# Shaping a nanobody to a helix of ZapA

A tyrosine projects from a helix of ZapA, a cell division protein from Pseudomonadota, among leucine, glutamate and lysine side chains. This helix and the neighbouring strands formed the site for a 117-residue nanobody. All structures and outcomes here were computed rather than measured, with each effect judged by scoring a predicted interface.

Target sequence: MVELPIGKSLYKITCETSEKEKLLYLAAKLNKRVNELSLSLKNADEKTLLVIAALTLEEELEHNDISEQEDEEKLNEQDMYDAVSENMENIADTIEKLIVKIQNY

Starting nanobody: QVQLQESGGGLVQPGGSLRLSCAASGSTLPILVMGWYRQAPGKQRELVAAITIDGYTEYADSVKGRFTISRDNAKNTVYLQMNSLKPEDTAVYYCTAFYEDRPYPYWGQGTQVTVSS

Backbone model:
């Protein structure tokens, strides 16, 4: 079990201990998006902020974010550009596995 | 080039205490999560504790109440205060750091902690 601070909430997710640090990292990145959105959309509830963040992420995946590709070249080998369709399945699988774990405790 | 430097390991009697430190250098990017793993001989590496840039902490159940993770963001340094040490805590302890710009952590070289009567 890990508690993920996102927005103003802690989200409890059932996970293996080996997954906790990676999930905290992913949550920290998502939280940054949520906090930025909350400054622009002060009346939006957290559910709406999360949906908008997810839609923004889907848009970035379709447009093959060149800025993220440059950052990932600095830290790892992953190339996000036109291989996005191949890498999107891996990213989507990771997200889906995490969603299933959230729903199952 | 990012480097993680652990220190503070050693030999200690059961019930004793140690404080581990790990300083990260080589990048100016924010470190979103820092953590400690351990690996005992013949066992798989396991997470001990993690702390986010905002100070939120997670612990393995086996160390809850005995170990305390903290960080100094100005020094890019994470600490692990280990109290009430048991022989089962004997392991090589590794520091980790997740920078904001990549999806996997950097690892330190490890520091030996031995708890022996």
């Amino acid at each position: 079990m890990v508690e993920l601070p996102i927005g103003k909430s802690l989200y409890k997710i059932t996970c293996e201990t080996s997954e906790k640090e990676k999930l905290l990292y992913l949550a920290a990145k998502l939280n940054k998006r949520v906090n930025e959105l909350s400054l622009s959309l002060k009346n939006a509830d957290e559910k709406t902020l999360l949906v908008i963040a997810a839609l923004t992420l889907e848009e970035e995946l379709e447009h093959n974010d060149i800025s993220e590709q440059e950052d990932e070249e600095k830290l790892n080998e992953q190339d996000m550009y036109d291989a996005v369709s191949e890498n999107m399945e891996n990213i989507a699988d990771t997200i889906e596995k995490l969603i299933v774990k959230i729903q199952n405790y | 080039q990012v480097q993680l430097q652990e220190s503070g390991g050693g030999l200690v009697q059961p019930g004793g205490s140690l404080r581990l430190s790990c300083a990260a250098s080589g990048s100016t990017l924010p470190i979103l999560v820092m953590g400690w793993y351990r690996q005992a001989p013949g066992k798989q590496r396991e997470l001990v504790a993690a702390i986010t840039i905002d100070g939120y902490t997670e612990y393995a159940d086996s160390v809850k109440g005995r170990f305390t993770i903290s960080r100094d963001n100005a020094k890019n340094t994470v600490y692990l205060q280990m109290n009430s040490l048991k022989p089962e805590d004997t392991a090589v302890y590794y520091c980790t750091a997740f920078y904001e710009d990549r999806p996997y952590p950097y690892w330190g070289q490890g520091t030996q902690v031995t708890v022996s009567s």

Numbering is sequential along each chain, not by an antibody scheme. Initially, the nanobody's CDR1 loop lay against the ZapA helix around Tyr25, CDR2 bridged ZapA Leu24 and the strands, and CDR3 ran from ZapA Glu21 to Lys32. Each round altered the current lead, meaning the best design so far, and was compared with it.

## Round 1: D101H and P103I

With D101H and P103I in CDR3, predicted affinity decreased. Nanobody Asp101 had made no lasting contact, while the backbone of Pro103 had hydrogen-bonded to ZapA Lys22. The variant could not be placed reliably. Losing proline's rigidity may have loosened the loop, and the starting design remained the lead.

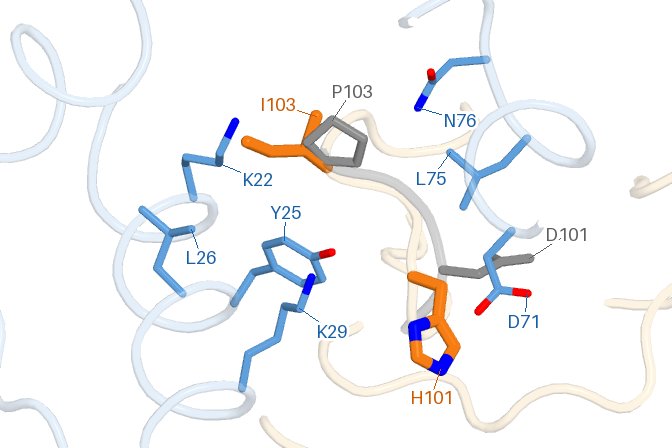
D101H and P103I overlaid on the earlier pose near ZapA Lys22 and Tyr25, with old side chains gray, new ones orange and target residues blue. The close-ups each come from a single predicted structure, whose polar contacts are dashed; the text goes by what most predictions agree on, which may be fewer bonds.

## Round 2: Y99R and Y104L

The CDR3 substitutions Y99R and Y104L sent computed binding sharply down. Nanobody Tyr99 had only grazed ZapA Tyr25, and Tyr104 had no persistent contact. No dependable complex emerged, a result those sparse contacts did not explain.

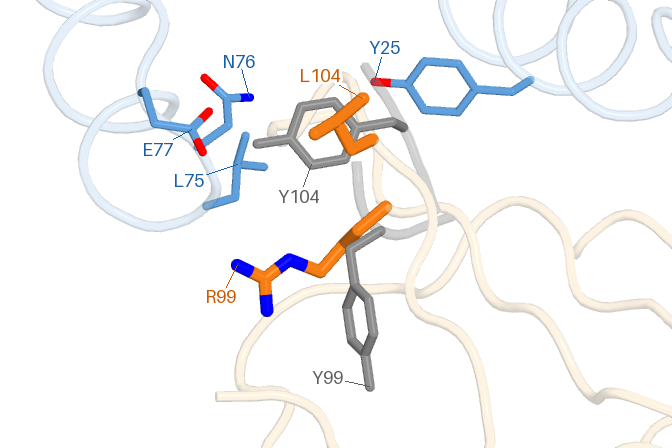
Y99R and Y104L overlaid on the earlier pose near ZapA Tyr25 and Leu75.

## Round 3: A50Y, Y104R and Y106W

Combining A50Y in CDR2 with Y104R and Y106W in CDR3 gave a design expected to be a much weaker binder. Only Ala50 had reached ZapA, brushing Glu21 and Leu24. The new pose was uncertain, but tyrosine may have been too bulky for that space.

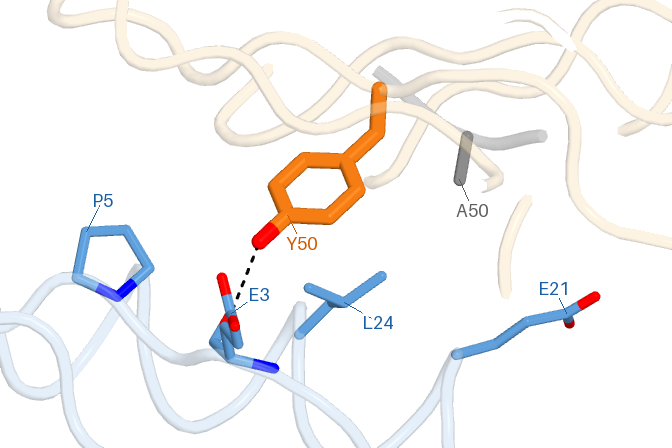
A50Y near ZapA Glu21 and Leu24.

## Round 4: V33T and Y56Q

V33T in CDR1 and Y56Q in CDR2 greatly decreased predicted affinity, leaving no trustworthy pose. Nanobody Val33 had rested against ZapA Glu21, Leu24 and Tyr25. Tyr56 had hydrogen-bonded to ZapA Glu3 and covered Pro5, Leu10 and Leu24. Both replacements offered less nonpolar surface, probably a poor match for these hydrophobic patches.

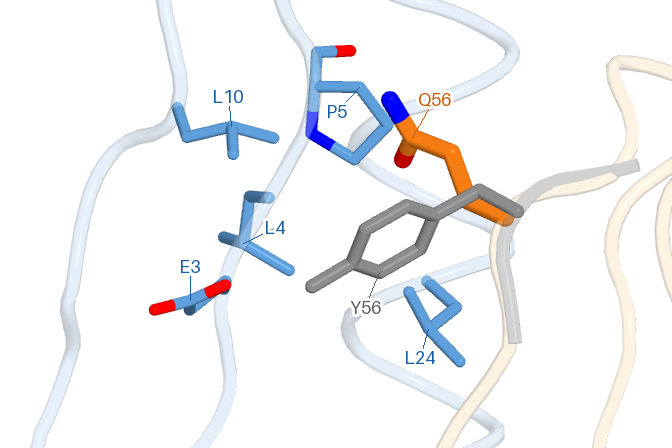
Y56Q overlaid on the earlier pose beside ZapA Glu3, Pro5, Leu10 and Leu24.

## Round 5: A50L and F98N

The nanobody carrying A50L in CDR2 and F98N in CDR3 was predicted to bind more tightly and became the current lead. Leu50 nestled against ZapA Lys20, Glu21 and Leu24, filling space that alanine had left open. Asn98 lost phenylalanine's contact with ZapA Lys22 but stayed against Tyr25 and hydrogen-bonded to Glu21, a natural pairing of amide and carboxylate.

Elsewhere, nanobody Tyr37 and Thr96 lost their hydrogen bonds to Glu21, while Asp54 gained one to ZapA Asn31. Either substitution could have supplied the benefit.

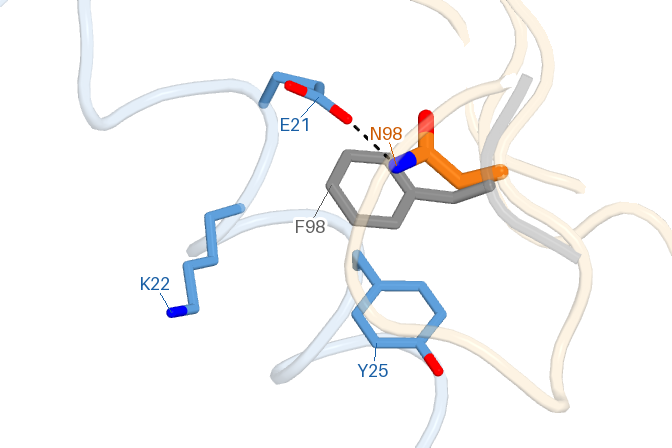
F98N beside ZapA Glu21, Lys22 and Tyr25.

## Round 6: L32I, E58D and N98E

Computed binding went down with L32I, E58D and N98E, one in each CDR. Nanobody Ile32 retained ZapA Tyr25 but lost leucine's reach to Ala28 and Lys29. Asp58 kept a salt bridge to ZapA Lys20 while giving up Val2, Leu24 and the Glu3 backbone. Glu98 replaced a hydrogen bond to ZapA Glu21 with a nearby negative charge, which probably repelled it.

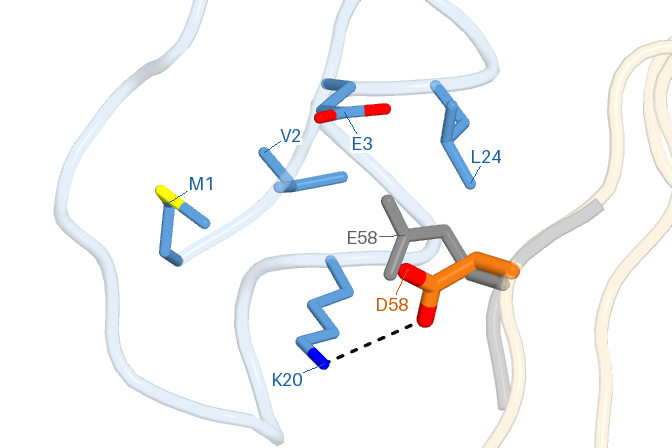
E58D near ZapA Val2, Glu3, Lys20 and Leu24.

## Round 7: L50A and E58D

Predicted affinity decreased when L50A accompanied E58D in CDR2. Nanobody Ala50 scarcely reached ZapA Leu24 and lost Lys20 and Glu21, while Asp58 again held only its salt bridge. Framework Leu47 also left ZapA Thr17. This suggested that leucine's packing was useful, although the substitutions were not separated. The round 5 design remained the lead.

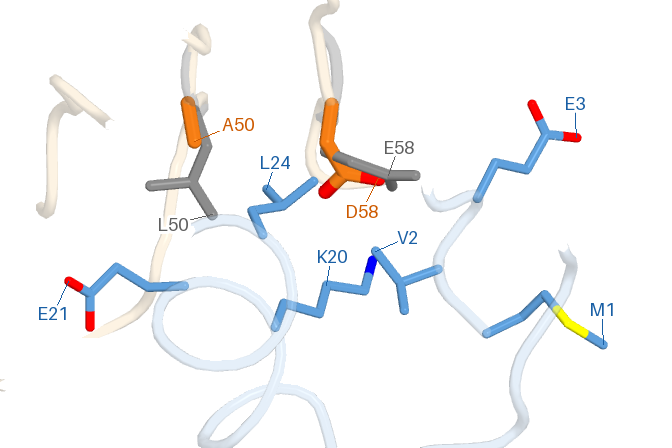
L50A and E58D near ZapA Lys20, Glu21 and Leu24.

## Round 8: E58R, Y99F and D101K

E58R in CDR2, with Y99F and D101K in CDR3, was predicted to make binding far weaker. Nanobody Tyr99 and Asp101 had merely skimmed ZapA Tyr25, but Glu58 had paired with Lys20. Reversing that charge plausibly caused repulsion, though the modelled complex was too uncertain to show it.

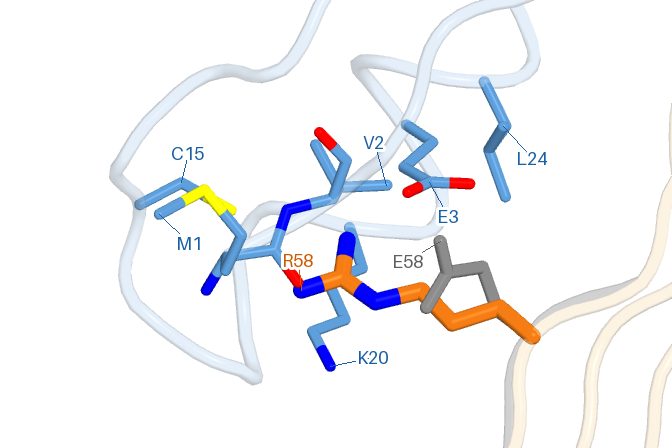
E58R overlaid on the earlier pose near ZapA Glu3 and Lys20.

## Round 9: V33Y and E58Y

Introducing tyrosines through V33Y in CDR1 and E58Y in CDR2 drove computed binding steeply down. No credible pose remained. A ring may have crowded the space where nanobody Val33 met ZapA Leu24 and Tyr25, and neutral Tyr58 could not preserve the salt bridge to Lys20.

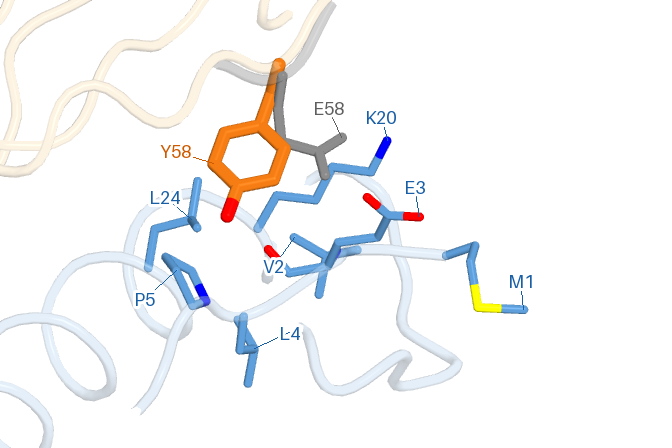
E58Y overlaid on the earlier pose near ZapA Val2, Glu3 and Lys20.

## Round 10: Y59R and P105T

Y59R in CDR2 and P105T in CDR3 left predicted affinity about the same, and neither was kept. Position 59 made no stable contact before or after, and Thr105 touched ZapA Glu21 more lightly than proline had. Nanobody Tyr37 and Thr96 regained hydrogen bonds to Glu21, perhaps offsetting those lost between the CDR3 backbone and ZapA Tyr25.

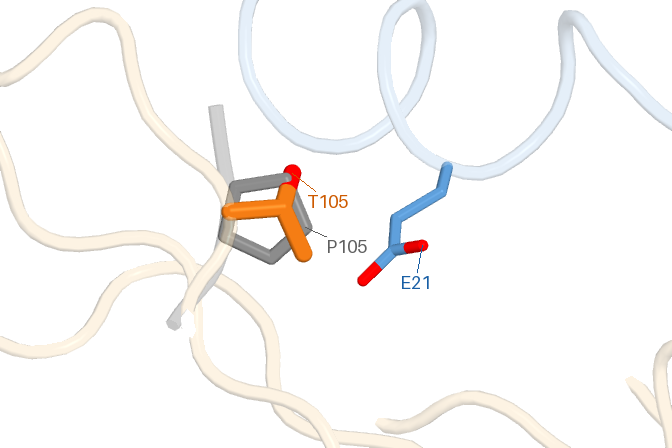
P105T beside ZapA Glu21.

## Round 11: V33A, L50F and R102K

A much weaker binder was expected from V33A, L50F and R102K, spread across the three CDRs. The variant found no convincing position. Alanine offered less surface to ZapA Leu24 and Tyr25, and a rigid ring at nanobody position 50 may have crowded the helix. Arg102 had bonded to Tyr25 through its backbone, which lysine could in principle also do.

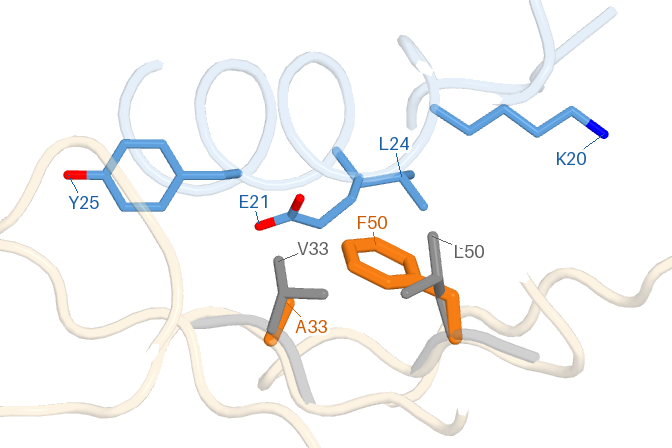
V33A and L50F overlaid on the earlier pose near ZapA Lys20, Glu21, Leu24 and Tyr25.

## Round 12: L32Q, V33M and L50N

Predicted affinity decreased greatly with L32Q and V33M in CDR1 and L50N in CDR2. The original side chains had formed a nonpolar strip along the ZapA helix from Lys20 to Lys29. Polar amides and a longer methionine probably disrupted that fit, although no reliable structure was available to check.

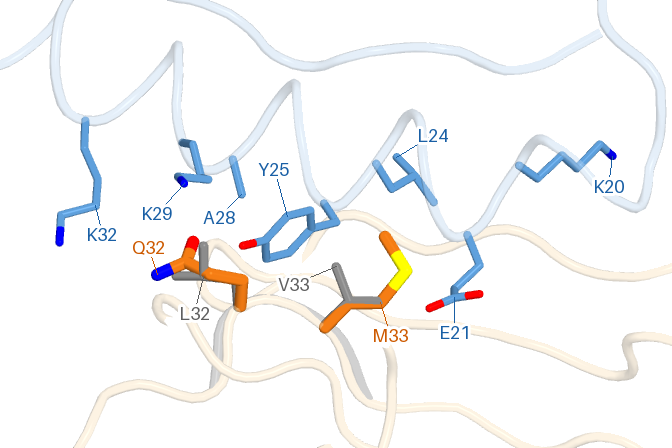
L32Q and V33M overlaid on the earlier pose near ZapA Leu24, Tyr25, Ala28 and Lys29.

## Round 13: T52S and E100D

Computed binding held roughly steady after T52S in CDR2 and E100D in CDR3. Nanobody Ser52 still touched ZapA Leu24. Asp100 kept the salt bridge to ZapA Lys32 and added one to Lys29, showing that a shorter acid could reach these lysines in the model. The extra contact brought no net gain, and the lead stayed unchanged.

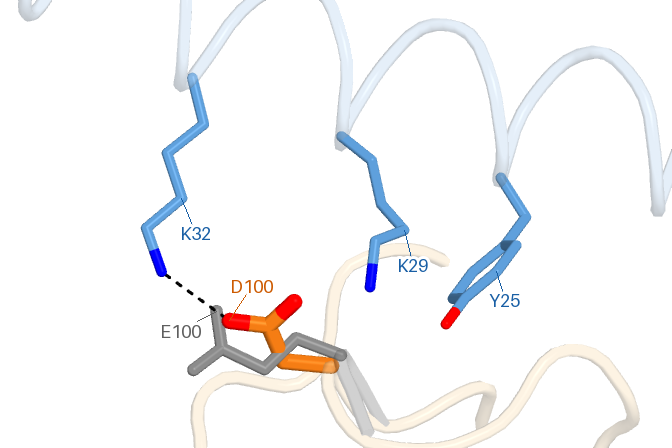
E100D near ZapA Tyr25, Lys29 and Lys32, with the old binder overlaid on the new pose.

## Round 14: Y56F and P103V

Y56F in CDR2 and P103V in CDR3 made little difference to predicted affinity and were not retained. Nanobody Phe56 extended the ring's contacts from ZapA Pro5 and Leu10 to Glu3 and Leu24, suggesting that the hydroxyl was dispensable. Val103 settled against ZapA Lys22 and Tyr25, but nanobody Glu58 lost its bond to the Glu3 backbone.

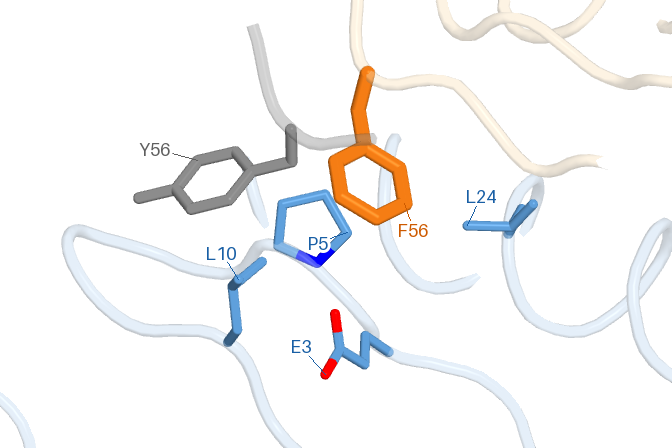
Y56F beside ZapA Glu3, Pro5, Leu10 and Leu24.

## Round 15: Y56I, N98K and Y99F

The variant with Y56I in CDR2 and N98K and Y99F in CDR3 was predicted to bind far more weakly, and its placement was doubtful. Isoleucine removed the flat ring covering ZapA Pro5 and Leu10. Lysine might have attracted ZapA Glu21, but was perhaps too long for asparagine's place. Nanobody Tyr99 had made only glancing contact.

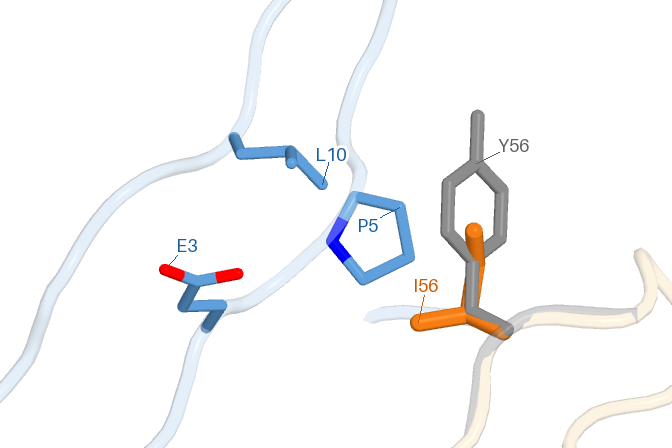
Y56I overlaid on the earlier pose beside ZapA Glu3, Pro5 and Leu10.

## Round 16: E58D and R102F

E58D in CDR2 and R102F in CDR3 increased predicted affinity, and both entered the current lead. Nanobody Asp58 lay against ZapA Lys20 and kept the salt bridge, despite losing Val2, Glu3 and Leu24. Phe102 preserved the backbone bond to ZapA Tyr25. Nanobody Tyr37 and Thr96 again bonded to Glu21, while Glu100 lost its backbone bond to Tyr25.

Removing arginine's charge near a lysine-rich helix may have helped, though neither substitution was tested alone. E58D had also appeared in rounds 6 and 7, so its accompanying substitutions evidently mattered.

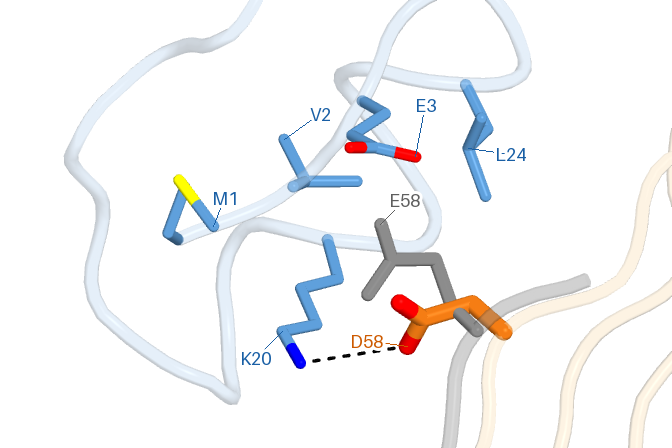
E58D near ZapA Val2, Glu3, Lys20 and Leu24.

## Round 17: T52V, Y56F and E100D

Computed binding went up with T52V and Y56F in CDR2 and E100D in CDR3, and all were carried forward. Nanobody Val52 presented a methyl in place of threonine's hydroxyl, suiting its nonpolar neighbour, ZapA Leu24. Phe56 lost the hydrogen bonds to ZapA Glu3 but kept the ring's packing, and Asp100 maintained the salt bridge to Lys32.

Y56F and E100D had each appeared in neutral combinations, making valine a plausible contributor, but the background had also changed.

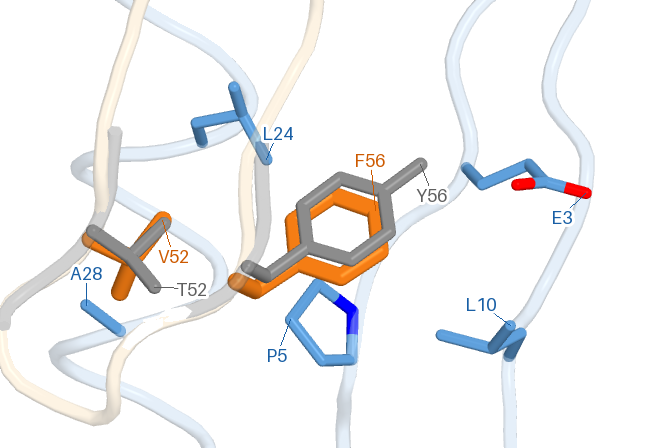
T52V and Y56F near ZapA Pro5, Leu10, Leu24 and Ala28.

## Round 18: F56Y and D58S

With F56Y and D58S in CDR2, the nanobody was expected to be a weaker binder, so neither was kept. Tyr56 restored hydrogen bonds to ZapA Glu3, but Ser58 only brushed Lys20 and Leu24. Losing the salt bridge probably outweighed any benefit from the hydroxyl.

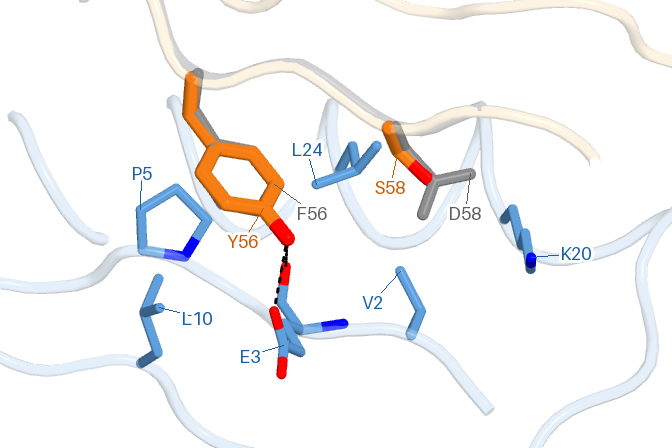
F56Y and D58S near ZapA Glu3, Pro5, Leu10 and Lys20.

## Round 19: L32W and L50W

L32W in CDR1 and L50W in CDR2 caused a large decrease in predicted affinity. Nanobody Leu32 had fitted against ZapA Tyr25, Ala28 and Lys29, and Leu50 against Lys20, Glu21 and Leu24. Tryptophan was probably too large for one or both sites, and no well-defined complex resulted.

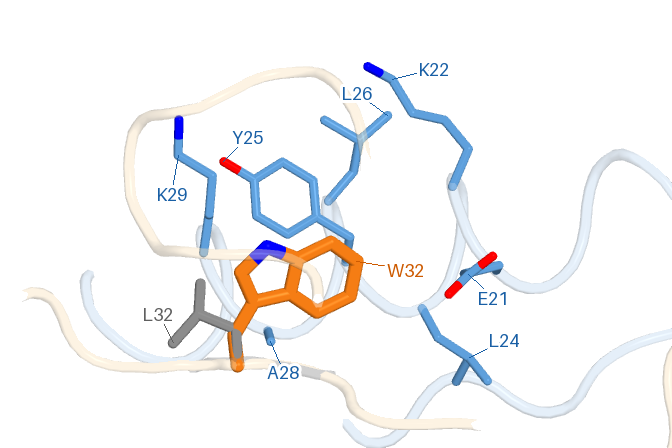
L32W overlaid on the earlier pose near ZapA Tyr25, Ala28 and Lys29.

## The final design and what ZapA favored

The best design came from round 17 and carried A50L, T52V, Y56F, E58D, F98N, E100D and R102F. It was predicted to bind far more tightly than the start, although its modelled interface was only moderately confident.

Final nanobody: QVQLQESGGGLVQPGGSLRLSCAASGSTLPILVMGWYRQAPGKQRELVALIVIDGFTDYADSVKGRFTISRDNAKNTVYLQMNSLKPEDTAVYYCTANYDDFPYPYWGQGTQVTVSS

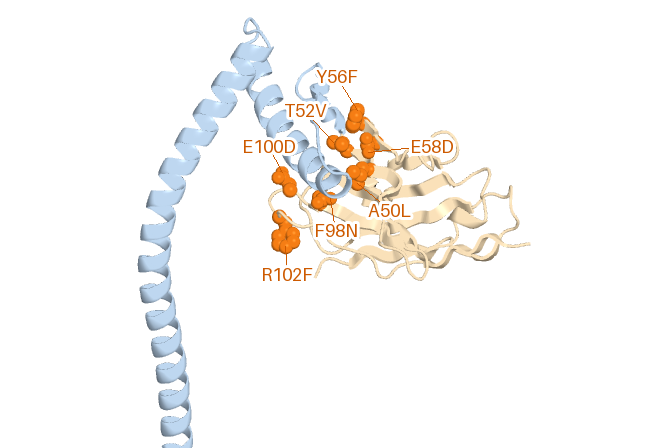
The final complex, with ZapA pale blue, the nanobody pale orange and side chains differing from the start as orange spheres.

The predictions favored modestly sized aliphatic side chains along the ZapA helix: nanobody Leu32, Val33, Leu50 and Val52, grouped around target Leu24 and Tyr25. They also favored an aromatic ring at position 56 over ZapA Pro5 and Leu10.

Around that core, the preferred designs placed acids at nanobody positions 58 and 100, opposite ZapA Lys20 and Lys32. Neutral hydrogen-bond donors, Tyr37, Thr96 and Asn98, met ZapA Glu21, while the CDR3 backbone engaged Tyr25 and Lys22.

Because substitutions came in groups, the cautions remained inferences. The predictions argued against bulky rings or polar groups at nanobody positions 32, 33 and 50, removing the ring at 56, losing the acid at 58, and placing either charge at 98.